Target, the ribosomal silencing factor RsfS from Silvanigrellales: MNANTMKTTITVGDKELSHEDLAMLAIAVALDKKAVRPTAMDLRSVGAFTELFSIVSASNPRQVYAVAEAIRQFFKSRLGIMPVSVDGLESCTWVLIDYGFLFVHVFQEPTRELYQLEQLWSKAHIIPVSEEKCQELYQEVVENTNTVLSGESEFSQNSMA

Starting binder, a nanobody (VHH) of 116 residues: QVQLQESGGGLVQAGGSLRLSCAASGNISSSDIMGWYRQAPGKEREFVAGIIKYIISYADSVKGRFTISRDNAKNTVYLQMNSLKPEDTAVYYCAALLVSDGGKYWGQGTQVTVSS

Predicted structure:
Amino acid sequence: MNANTMKTTITVGDKELSHEDLAMLAIAVALDKKAVRPTAMDLRSVGAFTELFSIVSASNPRQVYAVAEAIRQFFKSRLGIMPVSVDGLESCTWVLIDYGFLFVHVFQEPTRELYQLEQLWSKAHIIPVSEEKCQELYQEVVENTNTVLSGESEFSQNSMA
Amino acid sequence: QVQLQESGGGLVQAGGSLRLSCAASGNISSSDIMGWYRQAPGKEREFVAGIIKYIISYADSVKGRFTISRDNAKNTVYLQMNSLKPEDTAVYYCAALLVSDGGKYWGQGTQVTVSS
């Protein structure tokens, strides 16, 4: 078990992000890539310790790949979080990104309708997804990580002065 | 691209136990969703238990009495059924939802009959 799966929060700049914040952030990145039908599920109430699902739909395999890649790159570059595994990239009918505490599911819509994960875990609590709050969280993380990256810009400005 | 075969069904007295097995003929990964469903005569097929990696879900009617588990080395999923009741009588089906092709696959079913 890696250190990320044992933490209850992750620090980004001066912000603390809960596991629920990370589930919403995965959705926010997916929505930025035009995924639809976001769903967040809290499986901790069904006996799974700190397990969350983020579920989104894409229209074709190319979009499934783009959404999954955007999430992986955002989590890696902005949060320093690497997945335990990524499965399904060969066909891109269903991609599962396993972060331990969070499973991110990127589906082509027909496969999602066939699987109906929400019904399999019907006792899980559905966490309301607000696109406005997802966008706010996304921008907050970007701003906090851009400040760290922009430190190199101060060197450039100093050399011009 | 997987074939599923259930076994372990039979006739058992109320309060007894049975262990169902579901063997897969193709590759099943821990990321695939495996599940058990059941169908009593004249009723719709209903969810019993499901597993993806280490995350497990049970229907309320079986929680605390049934246990799903998986042995990836044997490509097999199990359903341990304890404290059986006559209302557990049904044909039990194994299902697999594969990440590799997005398909949903069913076994042929195994009959479980619980007498009072």

The site on RsfS comprised strand residues, including Phe53, Trp94 and Phe103 and the acidic Asp87 and Asp98, a helical stretch bearing Leu114, Tyr115, Leu117 and Leu120, and loop residues such as Ser91, Trp121 and Lys123. Residues are numbered sequentially along each chain, rather than by an antibody convention.

All structures and binding outcomes described here were computed, not measured. Each trial was built on and compared with the best design up to that point, called the parent.

## Trial 1: Position 103

The first substitution was Gly103→Ser in the binder's CDR3, where the glycine backbone hydrogen-bonded to target Tyr115. It was predicted to be harmful, and the parent was retained. The variant could not be placed reliably on the target. Glycine fits tight spaces and adopts unusual backbone angles, so even a small side chain may have disturbed this approach to the helix.

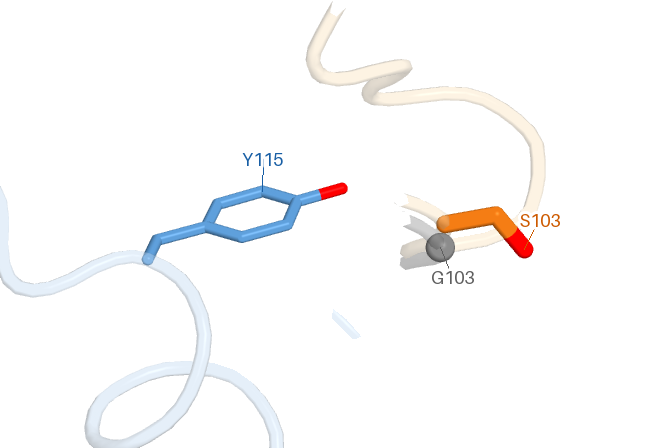
Gly103→Ser beside target Tyr115, with the old side chain in gray, the new one in orange and target residues in blue. Here and below, any dashes link polar atoms that lie close in one sampled model; the description keeps to bonds found in a majority of the models.

## Trial 2: Positions 55 and 57

Ile55→Leu and Ser57→Arg were made together in CDR2. Ile55 had rested against target Phe53, Phe103 and Trp121, while Ser57 touched Trp121 and hydrogen-bonded to the backbone of Leu120. The pair was expected to reduce affinity and was discarded. No dependable binding mode emerged. Leucine's different branching or arginine's length might have fitted poorly around Trp121.

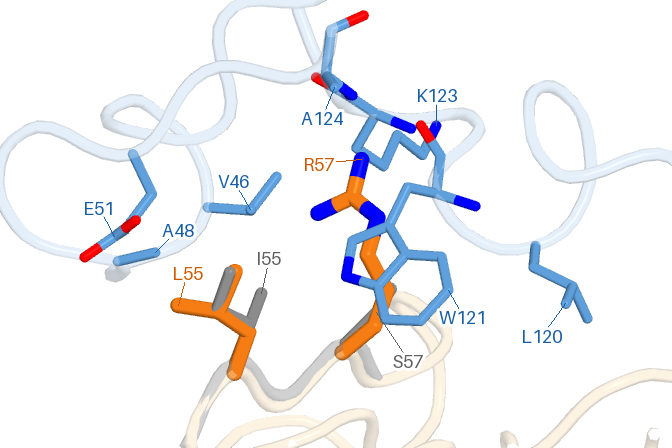
Ile55→Leu and Ser57→Arg, overlaid on the parent's pose, near target Leu120, Trp121 and Lys123.

## Trial 3: Positions 57, 99 and 103

This trial combined Ser57→Gln, Val99→Ser and Gly103→Asp. In the parent, Ser57 bonded to the target's Leu120 backbone, Val99 lay against Asp87 and Trp94, and Gly103 bonded to Tyr115. The combination was predicted to be very harmful and was dropped. Its pose was uncertain. Placing a side chain at position 103 was again a plausible cause, though the other substitutions could have contributed.

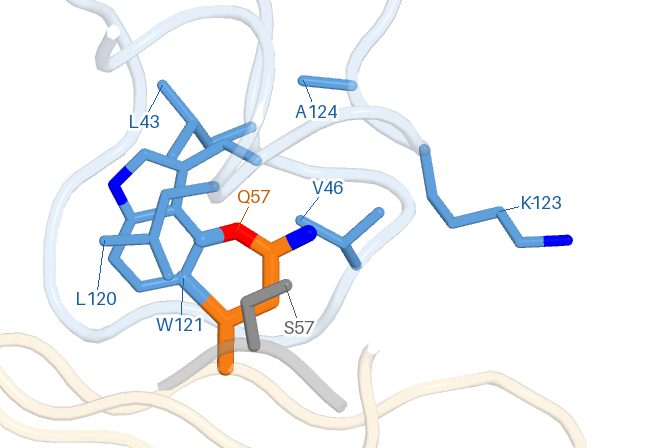
Ser57→Gln among target Leu43, Leu120, Trp121 and Lys123.

## Trial 4: Positions 55, 97 and 102

Ile55→Phe, Leu97→Tyr and Gly102→Ser came next. Ile55 had occupied the target's aromatic cluster, Leu97 had leaned on Tyr115, and the Gly102 backbone had bonded to Thr93. A large reduction in affinity was expected, so the parent stood. With no trustworthy pose to inspect, crowding was only a guess, suggested by the greater size of each new residue.

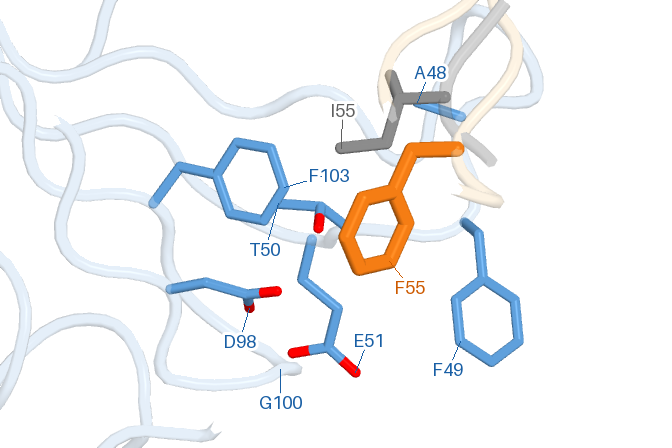
Ile55→Phe near target Ala48, Phe49, Thr50 and Phe103.

## Trial 5: Positions 54 and 97

Tyr54→Lys was paired with Leu97→Trp. Tyr54 had contacted target Phe103 and hydrogen-bonded to the Gly100 backbone, and Leu97 had contacted Tyr115. These substitutions were predicted to be harmful and were not kept. The complex could not be modelled with confidence. Tryptophan may have been too bulky beside Tyr115, but its effect was inseparable from that of the lysine.

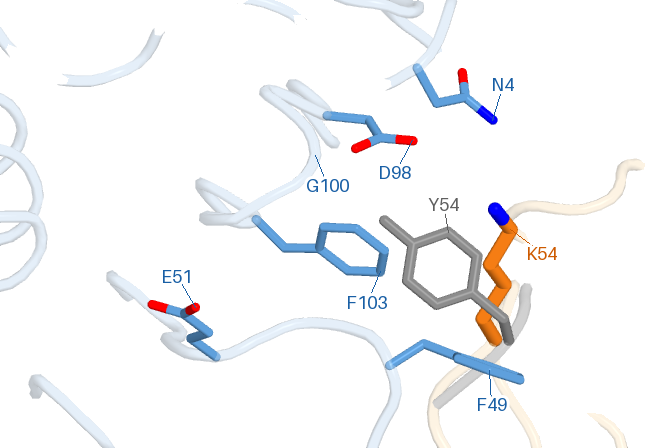
Tyr54→Lys near target Glu51, Asp98, Gly100 and Phe103.

## Trial 6: Position 33

In CDR1, Ile33→Trp replaced a side chain that lay against target Trp94. This was expected to reduce affinity, and isoleucine stayed. The variant had no well-defined position on the target. Since nothing else was changed, a reasonable inference was that the space beside Trp94 suited an aliphatic group better than a large, rigid indole.

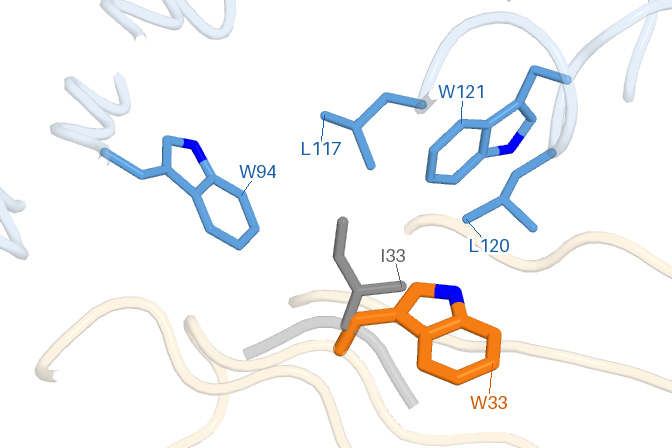
Ile33→Trp among target Trp94, Leu117, Leu120 and Trp121.

## Trial 7: Positions 31, 50 and 100

Ser31→Tyr, Gly50→Trp and Ser100→Thr altered one residue in each CDR. Ser31 had hydrogen-bonded to target Asp87, Gly50 had only grazed Trp121, and the Ser100 backbone had bonded to Ser91. The prediction was that the set would be very harmful, and it was abandoned. No reliable complex was obtained. Large rings in place of small residues may have held the surfaces apart.

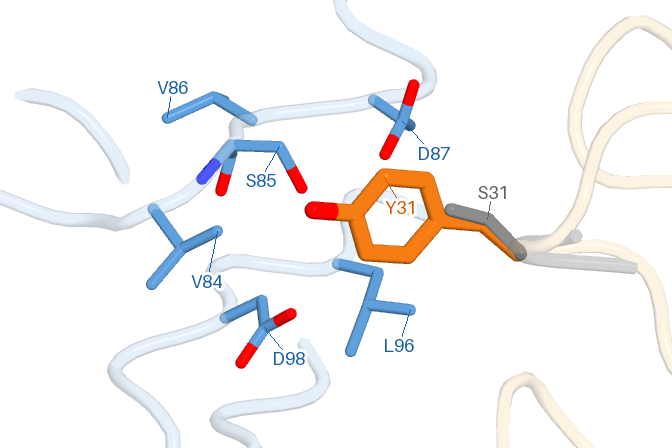
Ser31→Tyr, superimposed on the parent's pose, near target Ser85, Asp87 and Asp98.

## Trial 8: Position 99

Val99→Asn changed the CDR3 residue that sat against target Asp87 and Trp94. It was expected to enhance affinity greatly, and the variant became the parent.

Asn99 kept those contacts, hydrogen-bonded to the Trp94 backbone and used its own backbone to bond to Ser91. Binder Ile33 also gained contact with target Leu117. Asparagine is close to valine in size but carries an amide, which probably let it fill the same space while satisfying the target's main chain.

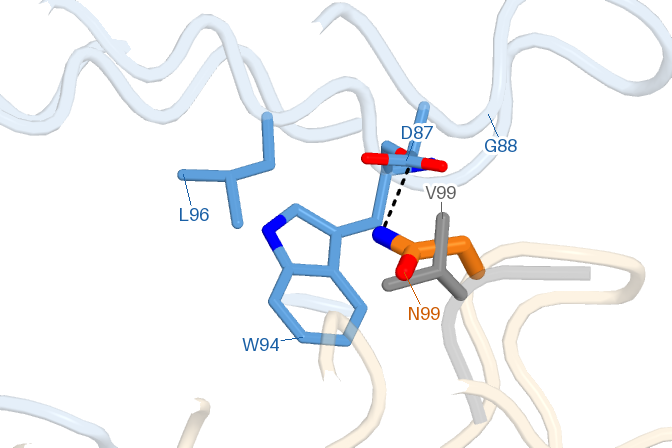
Val99→Asn beside target Asp87, Gly88, Trp94 and Leu96.

## Trial 9: Positions 31, 97 and 101

Ser31→Val, Leu97→Ile and Asp101→Ser were introduced together. Ser31 had bonded to target Asp87, Leu97 had touched Tyr115, and Asp101 had merely brushed Ser91 and Thr93. They were predicted to be very harmful, leaving the parent in place. The binding mode was unresolved. Loss of the hydroxyl at position 31 or altered branching at 97 could have been responsible, but neither was tested alone.

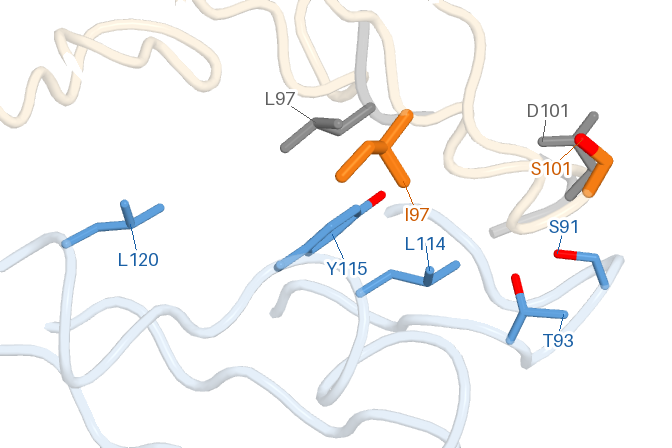
Leu97→Ile and Asp101→Ser near target Ser91, Thr93, Leu114 and Tyr115.

## Trial 10: Positions 52, 54 and 55

CDR2 received Ile52→Leu, Tyr54→Arg and Ile55→Val. In the current parent, Ile52 touched target Trp94, Phe103 and Trp121, Tyr54 touched Phe49, and Ile55 touched Ala48, Thr50, Phe53, Phe103 and Trp121. The set was predicted to be helpful and was carried forward.

Leu52 additionally reached Leu96, and Val55 lay against Glu51, Phe103 and Trp121. Arg54 formed salt bridges with Glu51 and Asp98, bonded to the Gly100 backbone and contacted Phe103. Both closer nonpolar packing and charge complementarity may have contributed. The earlier lysine at position 54 was also positive, but it lacked arginine's broad guanidinium group and had come with Leu97→Trp.

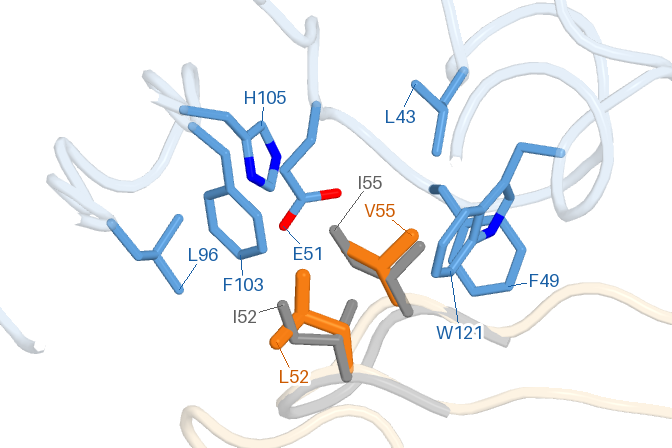
Ile55→Val and Ile52→Leu near target Leu96, Phe103 and Trp121.

## Trial 11: Position 53

Lys53→Asn replaced a CDR2 residue that hydrogen-bonded to target Ser85, formed a salt bridge with Asp98 and rested on Phe103. The substitution was predicted to be harmless but offered no advantage, so lysine was retained. Asn53 kept only the Phe103 contact, while binder Arg54 gained one with Phe49. The lysine's polar bonds perhaps added little once Arg54 also paired with Asp98.

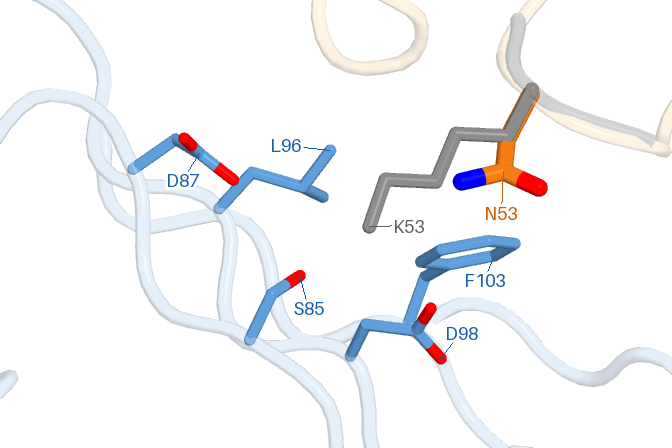
Lys53→Asn near target Ser85, Asp87, Asp98 and Phe103.

## Trial 12: Positions 58 and 101

Tyr58→Asp in CDR2 accompanied Asp101→Gly in CDR3. Tyr58 had made no consistent contact, and Asp101 had scarcely reached target Ser91 and Thr93. Affinity was expected to be enhanced, and this design became the parent.

Asp58 engaged target Lys123 through a salt bridge and a backbone hydrogen bond. The Gly101 backbone bonded to Ser91, while binder Ser100 and Gly102 lost their bonds to Ser91 and Thr93. Elsewhere, Ile33 reached target Leu120, Lys53 paired with Asp87, and Arg54 exchanged its packing against Glu51 for Phe49. The new charge pair and a resettled CDR3 were both plausible sources of the gain.

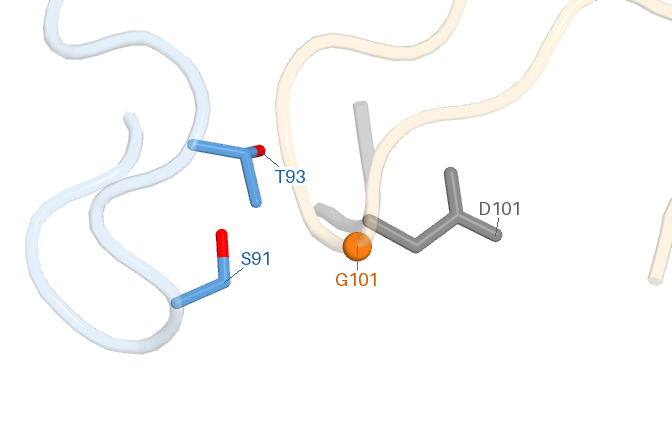
Asp101→Gly beside target Ser91 and Thr93.

## Trial 13: Positions 54 and 57

Arg54→Val was combined with Ser57→Phe. Arg54 had contacted target Phe49 and Phe103, paired with Asp98, and bonded to Thr50 and the Gly100 backbone. Ser57 had touched Trp121 and bonded to the Leu120 backbone. The pair was predicted to be harmful and was set aside.

Val54 only skimmed Ala48 and Thr50. Phe57 touched Leu43, Phe53, Leu120 and Trp121 but lacked the serine's hydrogen bond, and binder Leu52, Val55 and Ile56 all lost their hold on Trp121. Binder Ser31 and Ser100 regained hydrogen bonds, apparently too little to compensate. The ring may have displaced its neighbors, while valine seemed too short to replace arginine.

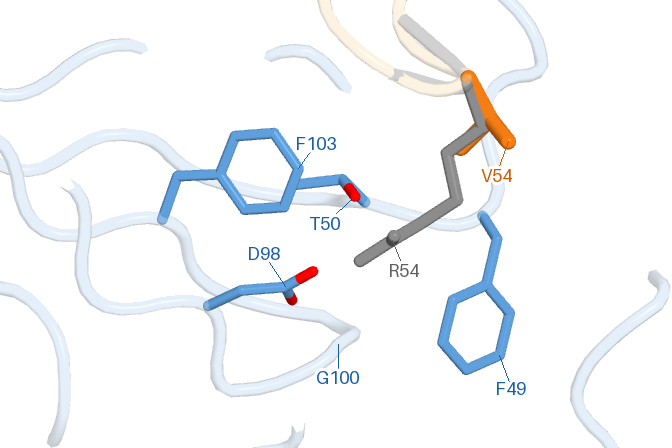
Arg54→Val near target Phe49, Thr50, Asp98 and Phe103.

## Trial 14: Positions 54 and 56

Arg54→Tyr and Ile56→Pro changed the arginine that spanned target Phe49, Asp98 and Phe103, and an isoleucine whose backbone bonded to Trp121. Expected affinity was essentially unchanged, and the parent was kept. Tyr54 still touched both phenylalanines and hydrogen-bonded to Asp98, and Pro56 preserved the backbone bond. Position 54 therefore seemed to need reach and a polar tip more than a charge.

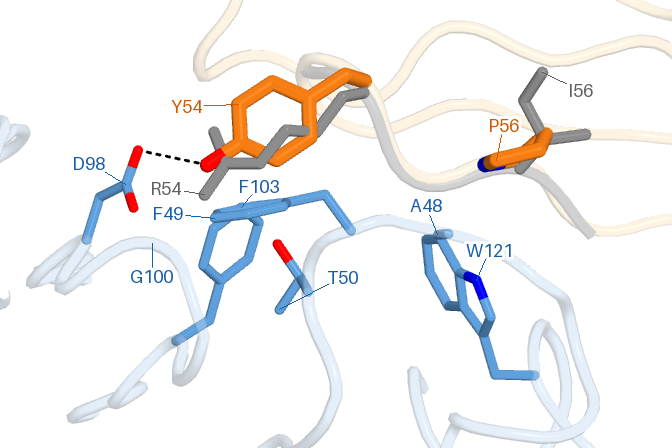
Arg54→Tyr and Ile56→Pro near target Phe49, Asp98, Phe103 and Trp121.

## Trial 15: Position 101

Gly101→Ala added a methyl group where the binder's backbone bonded to target Ser91. It was predicted to be harmless, with no clear gain, so glycine remained. Ala101 kept the bond, and binder Lys53 gained packing against Asp98. A main-chain contact with room beside it would explain this tolerance.

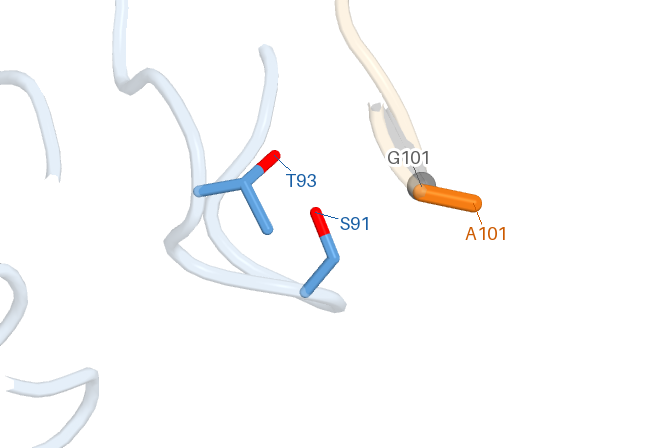
Gly101→Ala beside target Ser91 and Thr93.

## What the target favored

The best design was that of trial 12: QVQLQESGGGLVQAGGSLRLSCAASGNISSSDIMGWYRQAPGKEREFVAGILKRVISDADSVKGRFTISRDNAKNTVYLQMNSLKPEDTAVYYCAALLNSGGGKYWGQGTQVTVSS

It carried Ile52→Leu, Tyr54→Arg, Ile55→Val, Tyr58→Asp, Val99→Asn and Asp101→Gly. Its interface was modelled with confidence, and it was expected to bind far better than the starting nanobody.

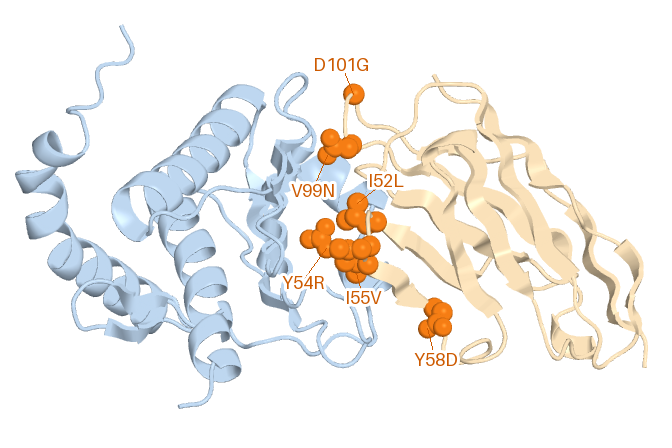
The final complex, with the target in pale blue, the binder in pale orange and side chains that differ from the start as orange spheres.

The predictions favored medium-sized aliphatic residues at binder positions 33, 52 and 55, covering target Trp94, Phe103 and Trp121, and leucine at 97 against Tyr115. Asparagine at 99, bonding in the final model to the target's Gly88 and Trp94 backbones, was the only gain traced to a single substitution. Position 54 suited a long, polar-tipped arginine or tyrosine facing Asp98, whereas the charge on Lys53 appeared dispensable. Aspartates at 58 and 60 complemented target Lys123.

Small residues were preferred at close approaches: serine at 57 beside Leu120, glycine or alanine at 101 beside Ser91, and glycine at 103 beside Tyr115. The clearest things to avoid were tryptophan at 33 and serine at 103. Designs with larger residues at 31, 50 or 57, leucine or phenylalanine at 55, or any tested replacement of Leu97 also fared worse in prediction, although those substitutions were only examined in combination.